Q: The target is the protein component of ribonuclease P from Actinomycetota, or possibly one domain of it: MAGPGEGNPSRPRRKRRRLSRSGEFDKVYREGKSHASRHLVVYSFPRTGDGEEPRLGISVGRKVGGAVDRNRVKRLLREAFWATVGELPTGYDFVIVARPAAGALAAEEGERGIATALAEVLEGAGLAGGAPS

The starting binder is an antibody Fv: VH: QVQLKQSGPGLVQPSQSLSITCTVSGFFLVIATVHWVRQSPGKGLEWLGVIKIAGTQIYNTPFTSRLSINKDNSKSQVFFKMNSLQSNDTAIYYCARYGYPTPKYSLYWGQGTLVTVSA VL: DILLTQSPVILSVSPGERVSFSCRASQSVNRYVHWYQQRTNGSPRLLIKYSSKLDSGIPSRFSGSGSGTDFTLSINSVESEDIADYYCQQRYSQPFTFGAGTKLELK

Backbone model:
Amino acid sequence: MAGPGEGNPSRPRRKRRRLSRSGEFDKVYREGKSHASRHLVVYSFPRTGDGEEPRLGISVGRKVGGAVDRNRVKRLLREAFWATVGELPTGYDFVIVARPAAGALAAEEGERGIATALAEVLEGAGLAGGAPS
Amino acid sequence: QVQLKQSGPGLVQPSQSLSITCTVSGFFLVIATVHWVRQSPGKGLEWLGVIKIAGTQIYNTPFTSRLSINKDNSKSQVFFKMNSLQSNDTAIYYCARYGYPTPKYSLYWGQGTLVTVSA
Amino acid sequence: DILLTQSPVILSVSPGERVSFSCRASQSVNRYVHWYQQRTNGSPRLLIKYSSKLDSGIPSRFSGSGSGTDFTLSINSVESEDIADYYCQQRYSQPFTFGAGTKLELK
């Protein structure tokens, strides 16, 4: 079954859709469910009481590349995630971790490569269909 | 910006097949789910099915035996095919893309394709 | 399938009046109801998502409320451009069913 769609007002503050920092990241890492693919790992955690909108954290380690490479991967992942978020469960926090191979993928295939890798990891995690079927 | 453009209208003979192509732009189809909905005088708005990001389809039960939705991510096209049309399949057929409410990705509908099944 | 019953079938109002559209689901759909406006010859246009959230660019005269089985769309001061058909849709479970619509017209 596909899940619910969007949850934010017409002019939400964009920062509310990002995980702020270490405490929120740590909770998703420790308590969330995870799935790994060649290029990415996705962690997901259902929130309680925090509204319906999904929130996203992105982690790109130094093994992905230099600062420019890492910022490119982070930007491409953010864009791809928000492009598909309507297909994901509401009320969840997500962390996407780029594995070292994501750097080469971004360099060789650009936006399309990163988007494809994200689609694969979300589908593998059982997340790419909204609410539970 | 985001657009879903549908192939033109169709006059279809009974028991023939309907094919509609939905061409998308402004987003990568590989990370999008595309839904199909029709609107008829008799049944109003009716959800027909969806093709998910990995290409898996879910069809509304009455249409399972005659509906086929496929896509080509490299061409940014979704293909809708329905077999064995009858007069009560006369409707406007829409493709639609859902997105979280960001400036780039929200809910977008195609312009619709009027399909008339003649007697 | 979850049945959505919209009432009334037709709303006839004068400009500036407040109007409310009702949508009742045959079982709980939590807050997973969207409202659409459809003008003559147009595609459906999303107005309200998740029962009460205005979509981007929708005038503030529109509002939505409800959860569970009873949902309401309201226009607090109808304008001539609001003349259209209005549909609710549940997105709680597949198939994602629609109500039959309410037509808004001017007296």
């Amino acid at each position: 079954m596909a899940g619910p769609g969007e949850g934010n007002p017409s002019r939400p503050r964009r920062k509310r859709r990002r995980l702020s920092r270490s405490g929120e990241f740590d909770k998703v890492y420790r308590e969330g469910k995870s799935h790994a693919s060649r290029h990415l790992v996705v962690y997901s955690f259902p929130r309680t009481g925090d509204g319906e909108e999904p929130r996203l954290g992105i982690s790109v380690g130094r093994k992905v590349g230099g600062a420019v490479d890492r910022n490119r991967v982070k930007r491409l992942l953010r864009e791809a995630f928000w492009a598909t978020v309507g297909e994901l469960p509401t009320g969840y926090d997500f962390v996407i971790v780029a594995r070292p191979a994501a750097g080469a993928l971004a360099a060789e295939e650009g936006e399309r490569g990163i988007a494809t890798a994200l689609a694969e990891v979300l589908e593998g995690a059982g997340l790419a269909g909204g609410a539970p079927s | 910006q985001v657009q879903l453009k549908q192939s033109g209208p169709g006059l279809v003979q009974p028991s023939q097949s309907l094919s509609i192509t939905c061409t998308v732009s402004g987003f990568f189809l590989v990370i999008a789910t595309v839904h199909w909905v029709r609107q008829s005088p008799g049944k109003g708005l009716e959800w027909l099915g969806v093709i998910k990001i990995a290409g898996t389809q879910i069809y509304n039960t009455p249409f399972t035996s005659r509906l086929s939705i496929n896509k080509d991510n490299s061409k940014s096209q979704v293909f809708f095919k329905m077999n064995s049309l009858q007069s009560n399949d006369t409707a406007i057929y829409y493709c639609a893309r859902y997105g979280y409410p960001t400036p780039k990705y929200s809910l977008y509908w195609g312009q619709g394709t009027l399909v008339t099944v003649s007697a | 399938d979850i049945l959505l019953t919209q009432s009334p079938v037709i709303l006839s109002v004068s400009p500036g009046e407040r109007v409310s559209f009702s949508c009742r689901a045959s079982q709980s759909v939590n807050r997973y109801v969207h409202w659409y406006q459809q003008r003559t010859n147009g595609s459906p246009r999303l107005l309200i998502k998740y029962s009460s959230k205005l979509d981007s660019g929708i005038p503030s005269r529109f509002s939505g409320s409800g959860s569970g089985t009873d949902f309401t769309l309201s226009i607090n001061s109808v304008e001539s451009e609001d003349i259209a058909d209005y549909y609710c849709q549940q997105r709680y479970s597949q198939p994602f069913t629609f109500g039959a619509g309410t037509k808004l017209e001017l007296k």

Where is the site?

A: On the target's helical stretches at about A80 to E87 and E111 to E123, plus loop residues around E52, T90 and A128 to P132. Numbering is sequential along each chain. Binder residues are marked VH or VL, and unmarked ones are the target's. All structures and binding effects here are computed from modelled interfaces, not measured.

Q: Give a verdict on VH T33→N, VH I53→L, VH G99→V and VH T102→A together: is predicted binding tighter, looser or the same?

A: Tighter, so this becomes the working design. The start has no reliable docking position, whereas this variant settles on the target. In CDR-H1, VH N33 lies against E87 and hydrogen-bonds to it and to the backbone of A128. In CDR-H2, VH L53 rests on A119 and A128, and its backbone hydrogen-bonds to E123. VH V99 and VH A102, in CDR-H3, make no lasting contact. The mutations arrive together, so this variant cannot apportion the credit.

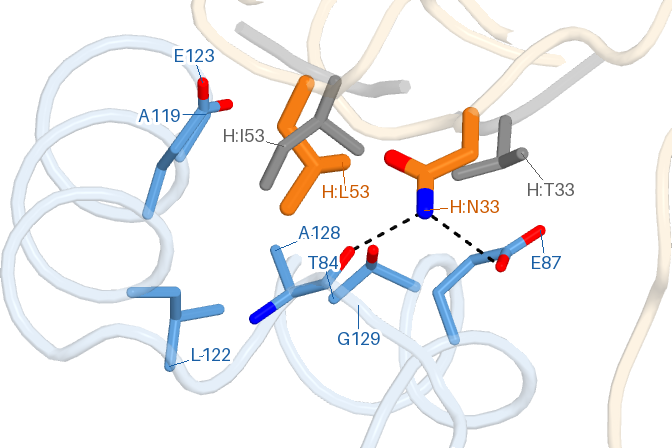
VH I53→L and VH T33→N near E87, A119, E123 and A128, with old side chains gray, new ones orange and target residues blue. In every panel, a dashed line is a polar contact in that particular model; the description keeps to bonds found in a majority of the models.

Q: VH I31→K: keep or toss, going by predicted binding?

A: Toss; it is far worse. VH I31, in CDR-H1, sits against A83 and makes a backbone hydrogen bond to T84. With lysine, the binder has no dependable placement. A charged side chain probably suits this largely nonpolar spot poorly.

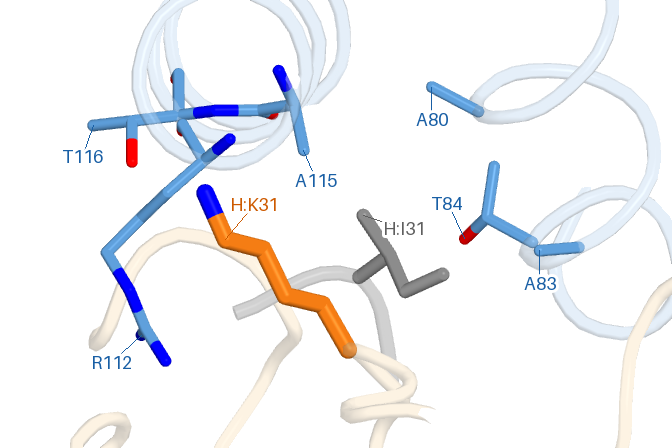
VH I31→K, overlaid on the earlier design's pose, near A80, A83, T84 and A115.

Q: Relative to the working design, is a variant with VH V30→F, VH K52→N, VH T56→I and VL R91→Y predicted to bind more tightly or more loosely?

A: Much more loosely. Beforehand, VH V30 lies against A115 and T116, and VH T56 hydrogen-bonds to E123 through both backbone and side chain. VH K52 grazes E123, A128 and G129, while VL R91 brushes A131. The variant finds no clear docking position. Crowding by phenylalanine or loss of the threonine hydroxyl could contribute, but neither is tested alone here.

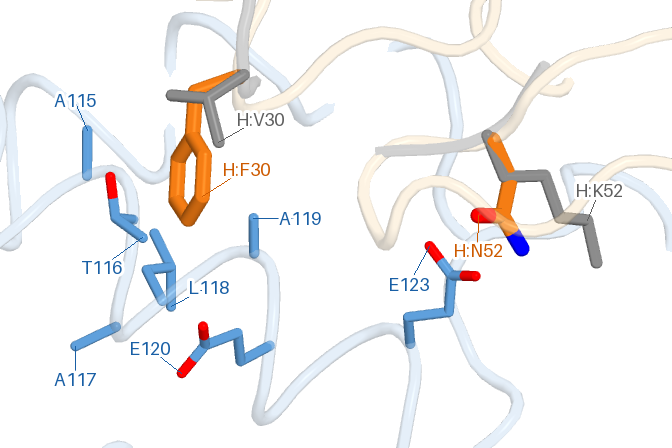
VH V30→F and VH K52→N, overlaid on the earlier design's pose, near A115, T116, A119 and E123.

Q: What is the predicted verdict on VH A54→N: tighter, looser or the same?

A: Looser. VH A54, in CDR-H2, nestles against E120 and E123, with a backbone hydrogen bond to E123. With asparagine, the placement becomes uncertain. Glutamates have nonpolar stems beneath their charged tips, and a polar amide may be a poor partner for those stems.

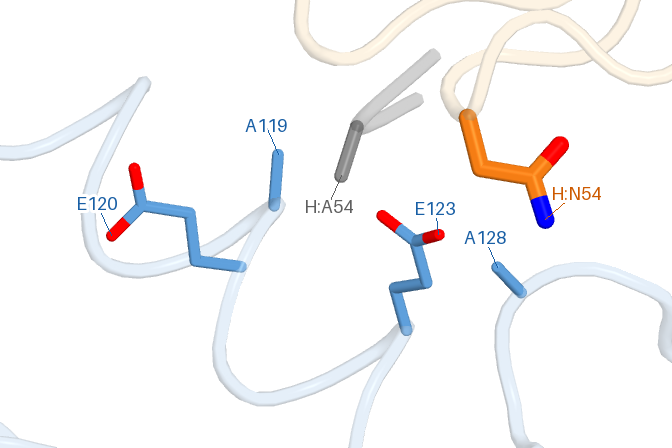
VH A54→N beside A119, E120 and E123.

Q: Do the predictions say to keep or toss VH L53→Y?

A: Toss; binding worsens sharply. The leucine fits against A119 and A128, while the tyrosine variant has no reliable pose. A rigid ring with a hydroxyl may be too much for that space.

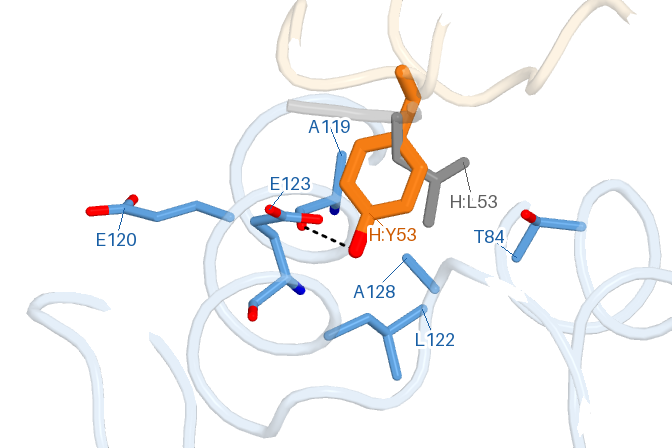
VH L53→Y near A119, L122, E123 and A128.

Q: Against the working design, is a variant with VH G26→N, VH I31→Y, VH A54→H and VL R91→V expected to be a tighter or a looser binder?

A: A far looser one. VH G26 has no lasting contact to lose, and VL R91 only skims A131. VH I31 and VH A54, however, sit directly on the target's helices, at A83 and T84 and at E120 and E123. The variant has no settled pose. Rings at those close-fitting positions are plausible culprits, though the blame cannot be separated.

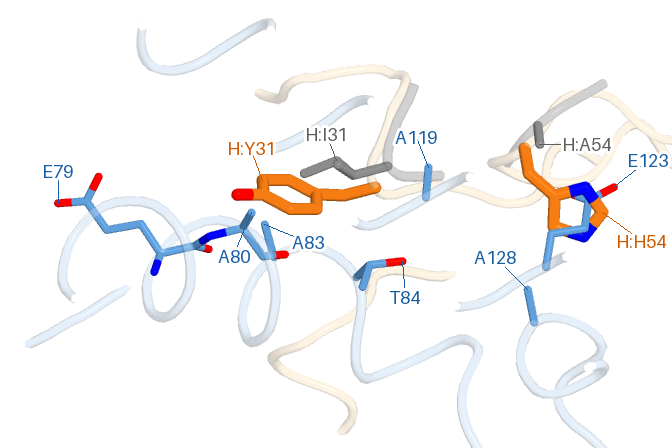
VH I31→Y and VH A54→H, overlaid on the earlier design's pose, near A83, T84, A119 and E123.

Q: Give a verdict on VH N33→H, VH G55→N, VH T56→Y and VL Y32→F: tighter, looser or the same?

A: Predicted to be much looser. In the working design, VH N33 hydrogen-bonds to E87 and A128, VH T56 hydrogen-bonds to E123, VH G55 grazes E123, and VL Y32 leans on P132. The variant cannot be placed with confidence. Swapping small hydrogen-bonding side chains for rings may spoil their geometry, but any of these mutations could be responsible.

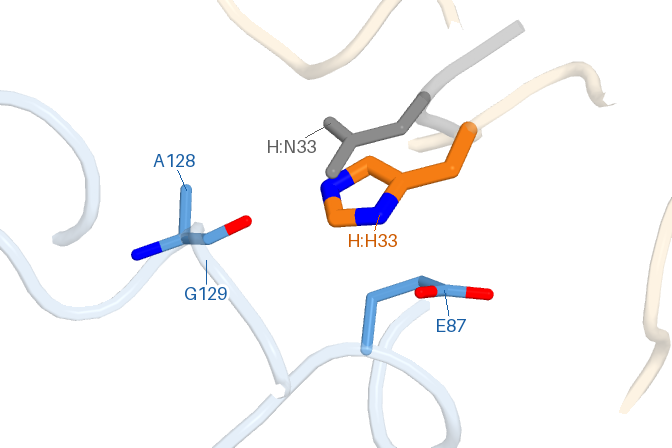
VH N33→H near E87, A128 and G129.

Q: VH T56→L by itself: keep or toss?

A: Toss; predicted binding worsens. This CDR-H2 threonine holds E123 through its backbone and its hydroxyl, whereas leucine only brushes it. Elsewhere, VH Y100 gains contact with W82, and VL K53 loses its salt bridge to E52. Leucine has no hydroxyl to offer a carboxylate, which likely explains part of the decline.

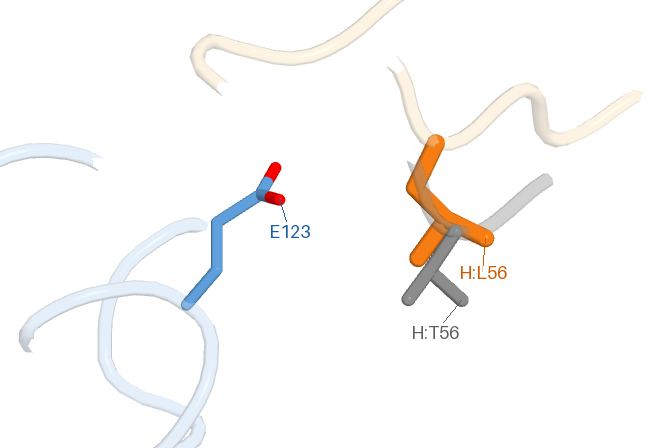
VH T56→L beside E123.

Q: Compared with the working design, is the VH A54→V variant modelled as tighter or looser?

A: Tighter, and it becomes the working design. Valine keeps alanine's contacts with E120 and E123, including the backbone hydrogen bond, and also reaches A119. Since asparagine fares worse here, the position seems to reward a little extra bulk provided it is nonpolar.

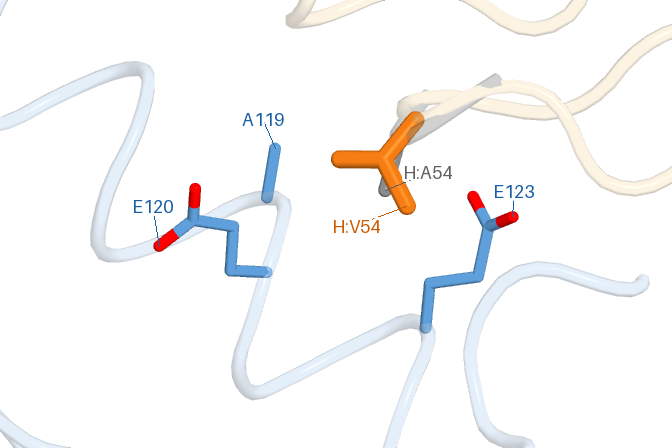
VH A54→V beside A119, E120 and E123.

Q: And the verdict on VL Q94→E: tighter, looser or the same?

A: Tighter by prediction, so it is carried forward. Glutamine and glutamate alike merely graze G129 from CDR-L3, so the local contact does not explain the gain. The differences lie elsewhere: VH F28 meets A115, VH K52 hydrogen-bonds to the backbone of A128, and VL Y32 meets T90. The effect may be an indirect adjustment of the fit.

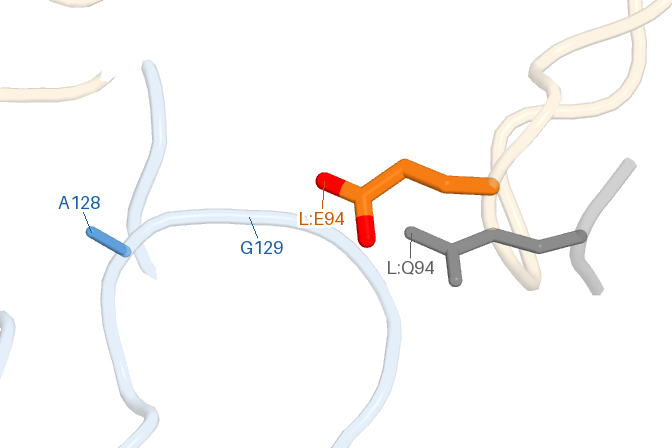
VL Q94→E near A128 and G129.

Q: VH L53→F: keep or toss, on expected binding?

A: Toss; it is far worse. Phenylalanine still touches A119 and A128 and adds E87 and L122, but the backbone hydrogen bond to E123 disappears and the binder shifts. VH I31 trades A83 for A80 and A119, VH K52 loses its bond to A128, and VH V54 leaves A119. The ring appears to win its contacts by displacing the loop. Tyrosine's result fits that reading, and suggests its hydroxyl is not the only problem.

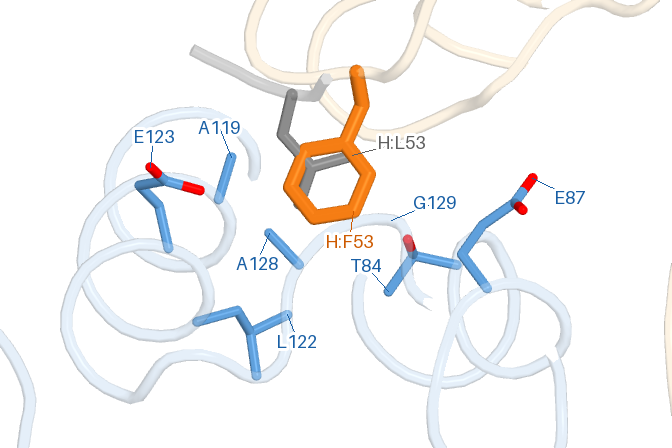
VH L53→F among E87, A119, L122, E123 and A128.

Q: Relative to the working design, does the VH I31→L variant bind more tightly or more loosely in the predictions?

A: More tightly, and it joins the working design. At this stage the isoleucine rests on A83 and A115. Leucine gives up A83, keeps A115 and settles against A80 and T84, preserving the backbone hydrogen bond to T84. It is nonpolar, unlike lysine, and branches farther from the backbone than isoleucine, which probably fits it better between the helices.

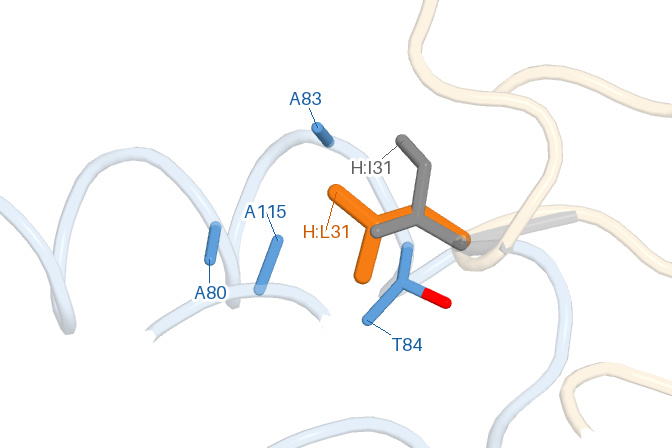
VH I31→L among A80, A83, T84 and A115.

Q: Give a verdict on VH L53→I: is predicted binding tighter, looser or the same?

A: Far looser. Restoring the original isoleucine keeps A128 but loses A119 and the backbone hydrogen bond to E123. The binder moves: VH L31 picks up A119, VH K52 loses its bond to A128, and VH V54 comes away from A119 and E120. The isomers are the same size, so shape seems decisive here. This also suggests that VH I53→L contributes to the first variant's gain.

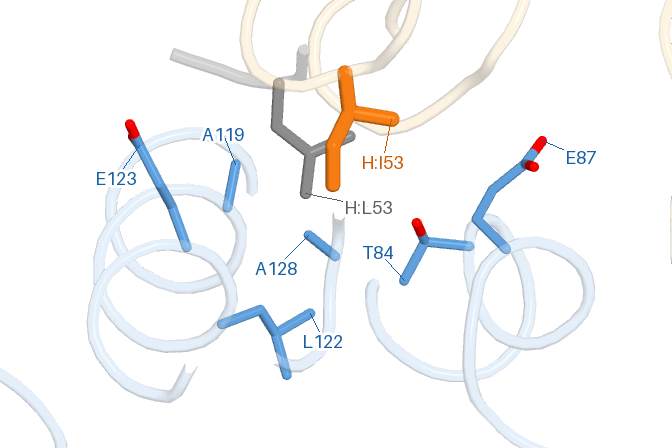
VH L53→I near A119, L122, E123 and A128.

Q: VL S51→A: keep or toss?

A: Either; predicted binding is about the same. Neither serine nor alanine holds any contact with the target from this CDR-L2 position, so the hydroxyl seems dispensable. The working design keeps its serine.

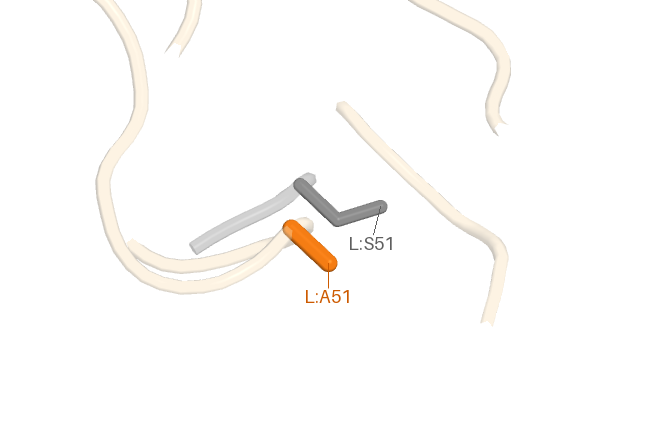
VL S51→A, with no target residue close enough to be drawn.

Q: Which design comes out best overall?

A: The one carrying VH I31→L, VH T33→N, VH I53→L, VH A54→V, VH G99→V, VH T102→A and VL Q94→E. It is predicted to bind far better than the start, with a confidently modelled interface.

Its sequence is: VH: QVQLKQSGPGLVQPSQSLSITCTVSGFFLVLANVHWVRQSPGKGLEWLGVIKLVGTQIYNTPFTSRLSINKDNSKSQVFFKMNSLQSNDTAIYYCARYVYPAPKYSLYWGQGTLVTVSA VL: DILLTQSPVILSVSPGERVSFSCRASQSVNRYVHWYQQRTNGSPRLLIKYSSKLDSGIPSRFSGSGSGTDFTLSINSVESEDIADYYCQQRYSEPFTFGAGTKLELK

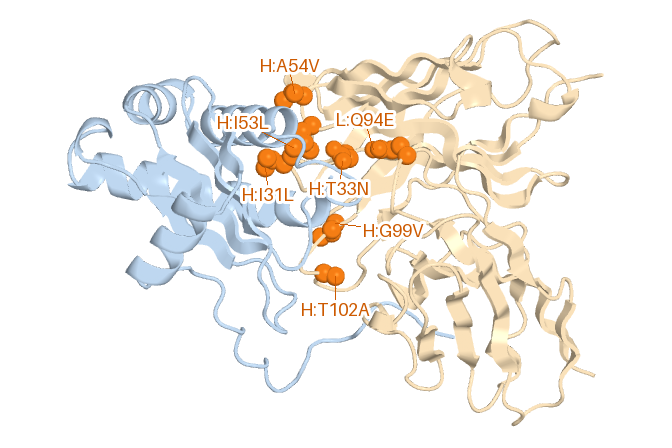
The whole final complex, with the target pale blue, the binder pale orange and side chains that differ from the start as orange spheres.

Q: What does this target want from a binder?

A: The predictions favor aliphatic side chains shaped to its alanine-rich helices: leucine at VH 31 against A80, T84 and A115, leucine at VH 53 against A119 and A128, and valine at VH 54 against A119, E120 and E123. They also favor threonine at VH 56, which joins the backbone of VH 53 and VH 54 in hydrogen-bonding to E123. Glutamate at VL 94 helps, apparently indirectly.

Other modelled contacts are not tested singly. VH N33 hydrogen-bonds to E87, while VH K52 and VH R97 bond to the backbone of A128 and A83. VH F28 and VH V30 cover the helix around A115, and VH Y100 lies on P54 and V85. VL Y32, VL Y92 and VL F96 hold the loop at G130 and A131, with VL Y50 on T90 and VL K53 on E52.

The predictions disfavor lysine at VH 31, aromatic rings or isoleucine at VH 53, asparagine at VH 54 and leucine at VH 56. Above all, they favor side chains that fill the available space while leaving the hydrogen bonds to E123 intact.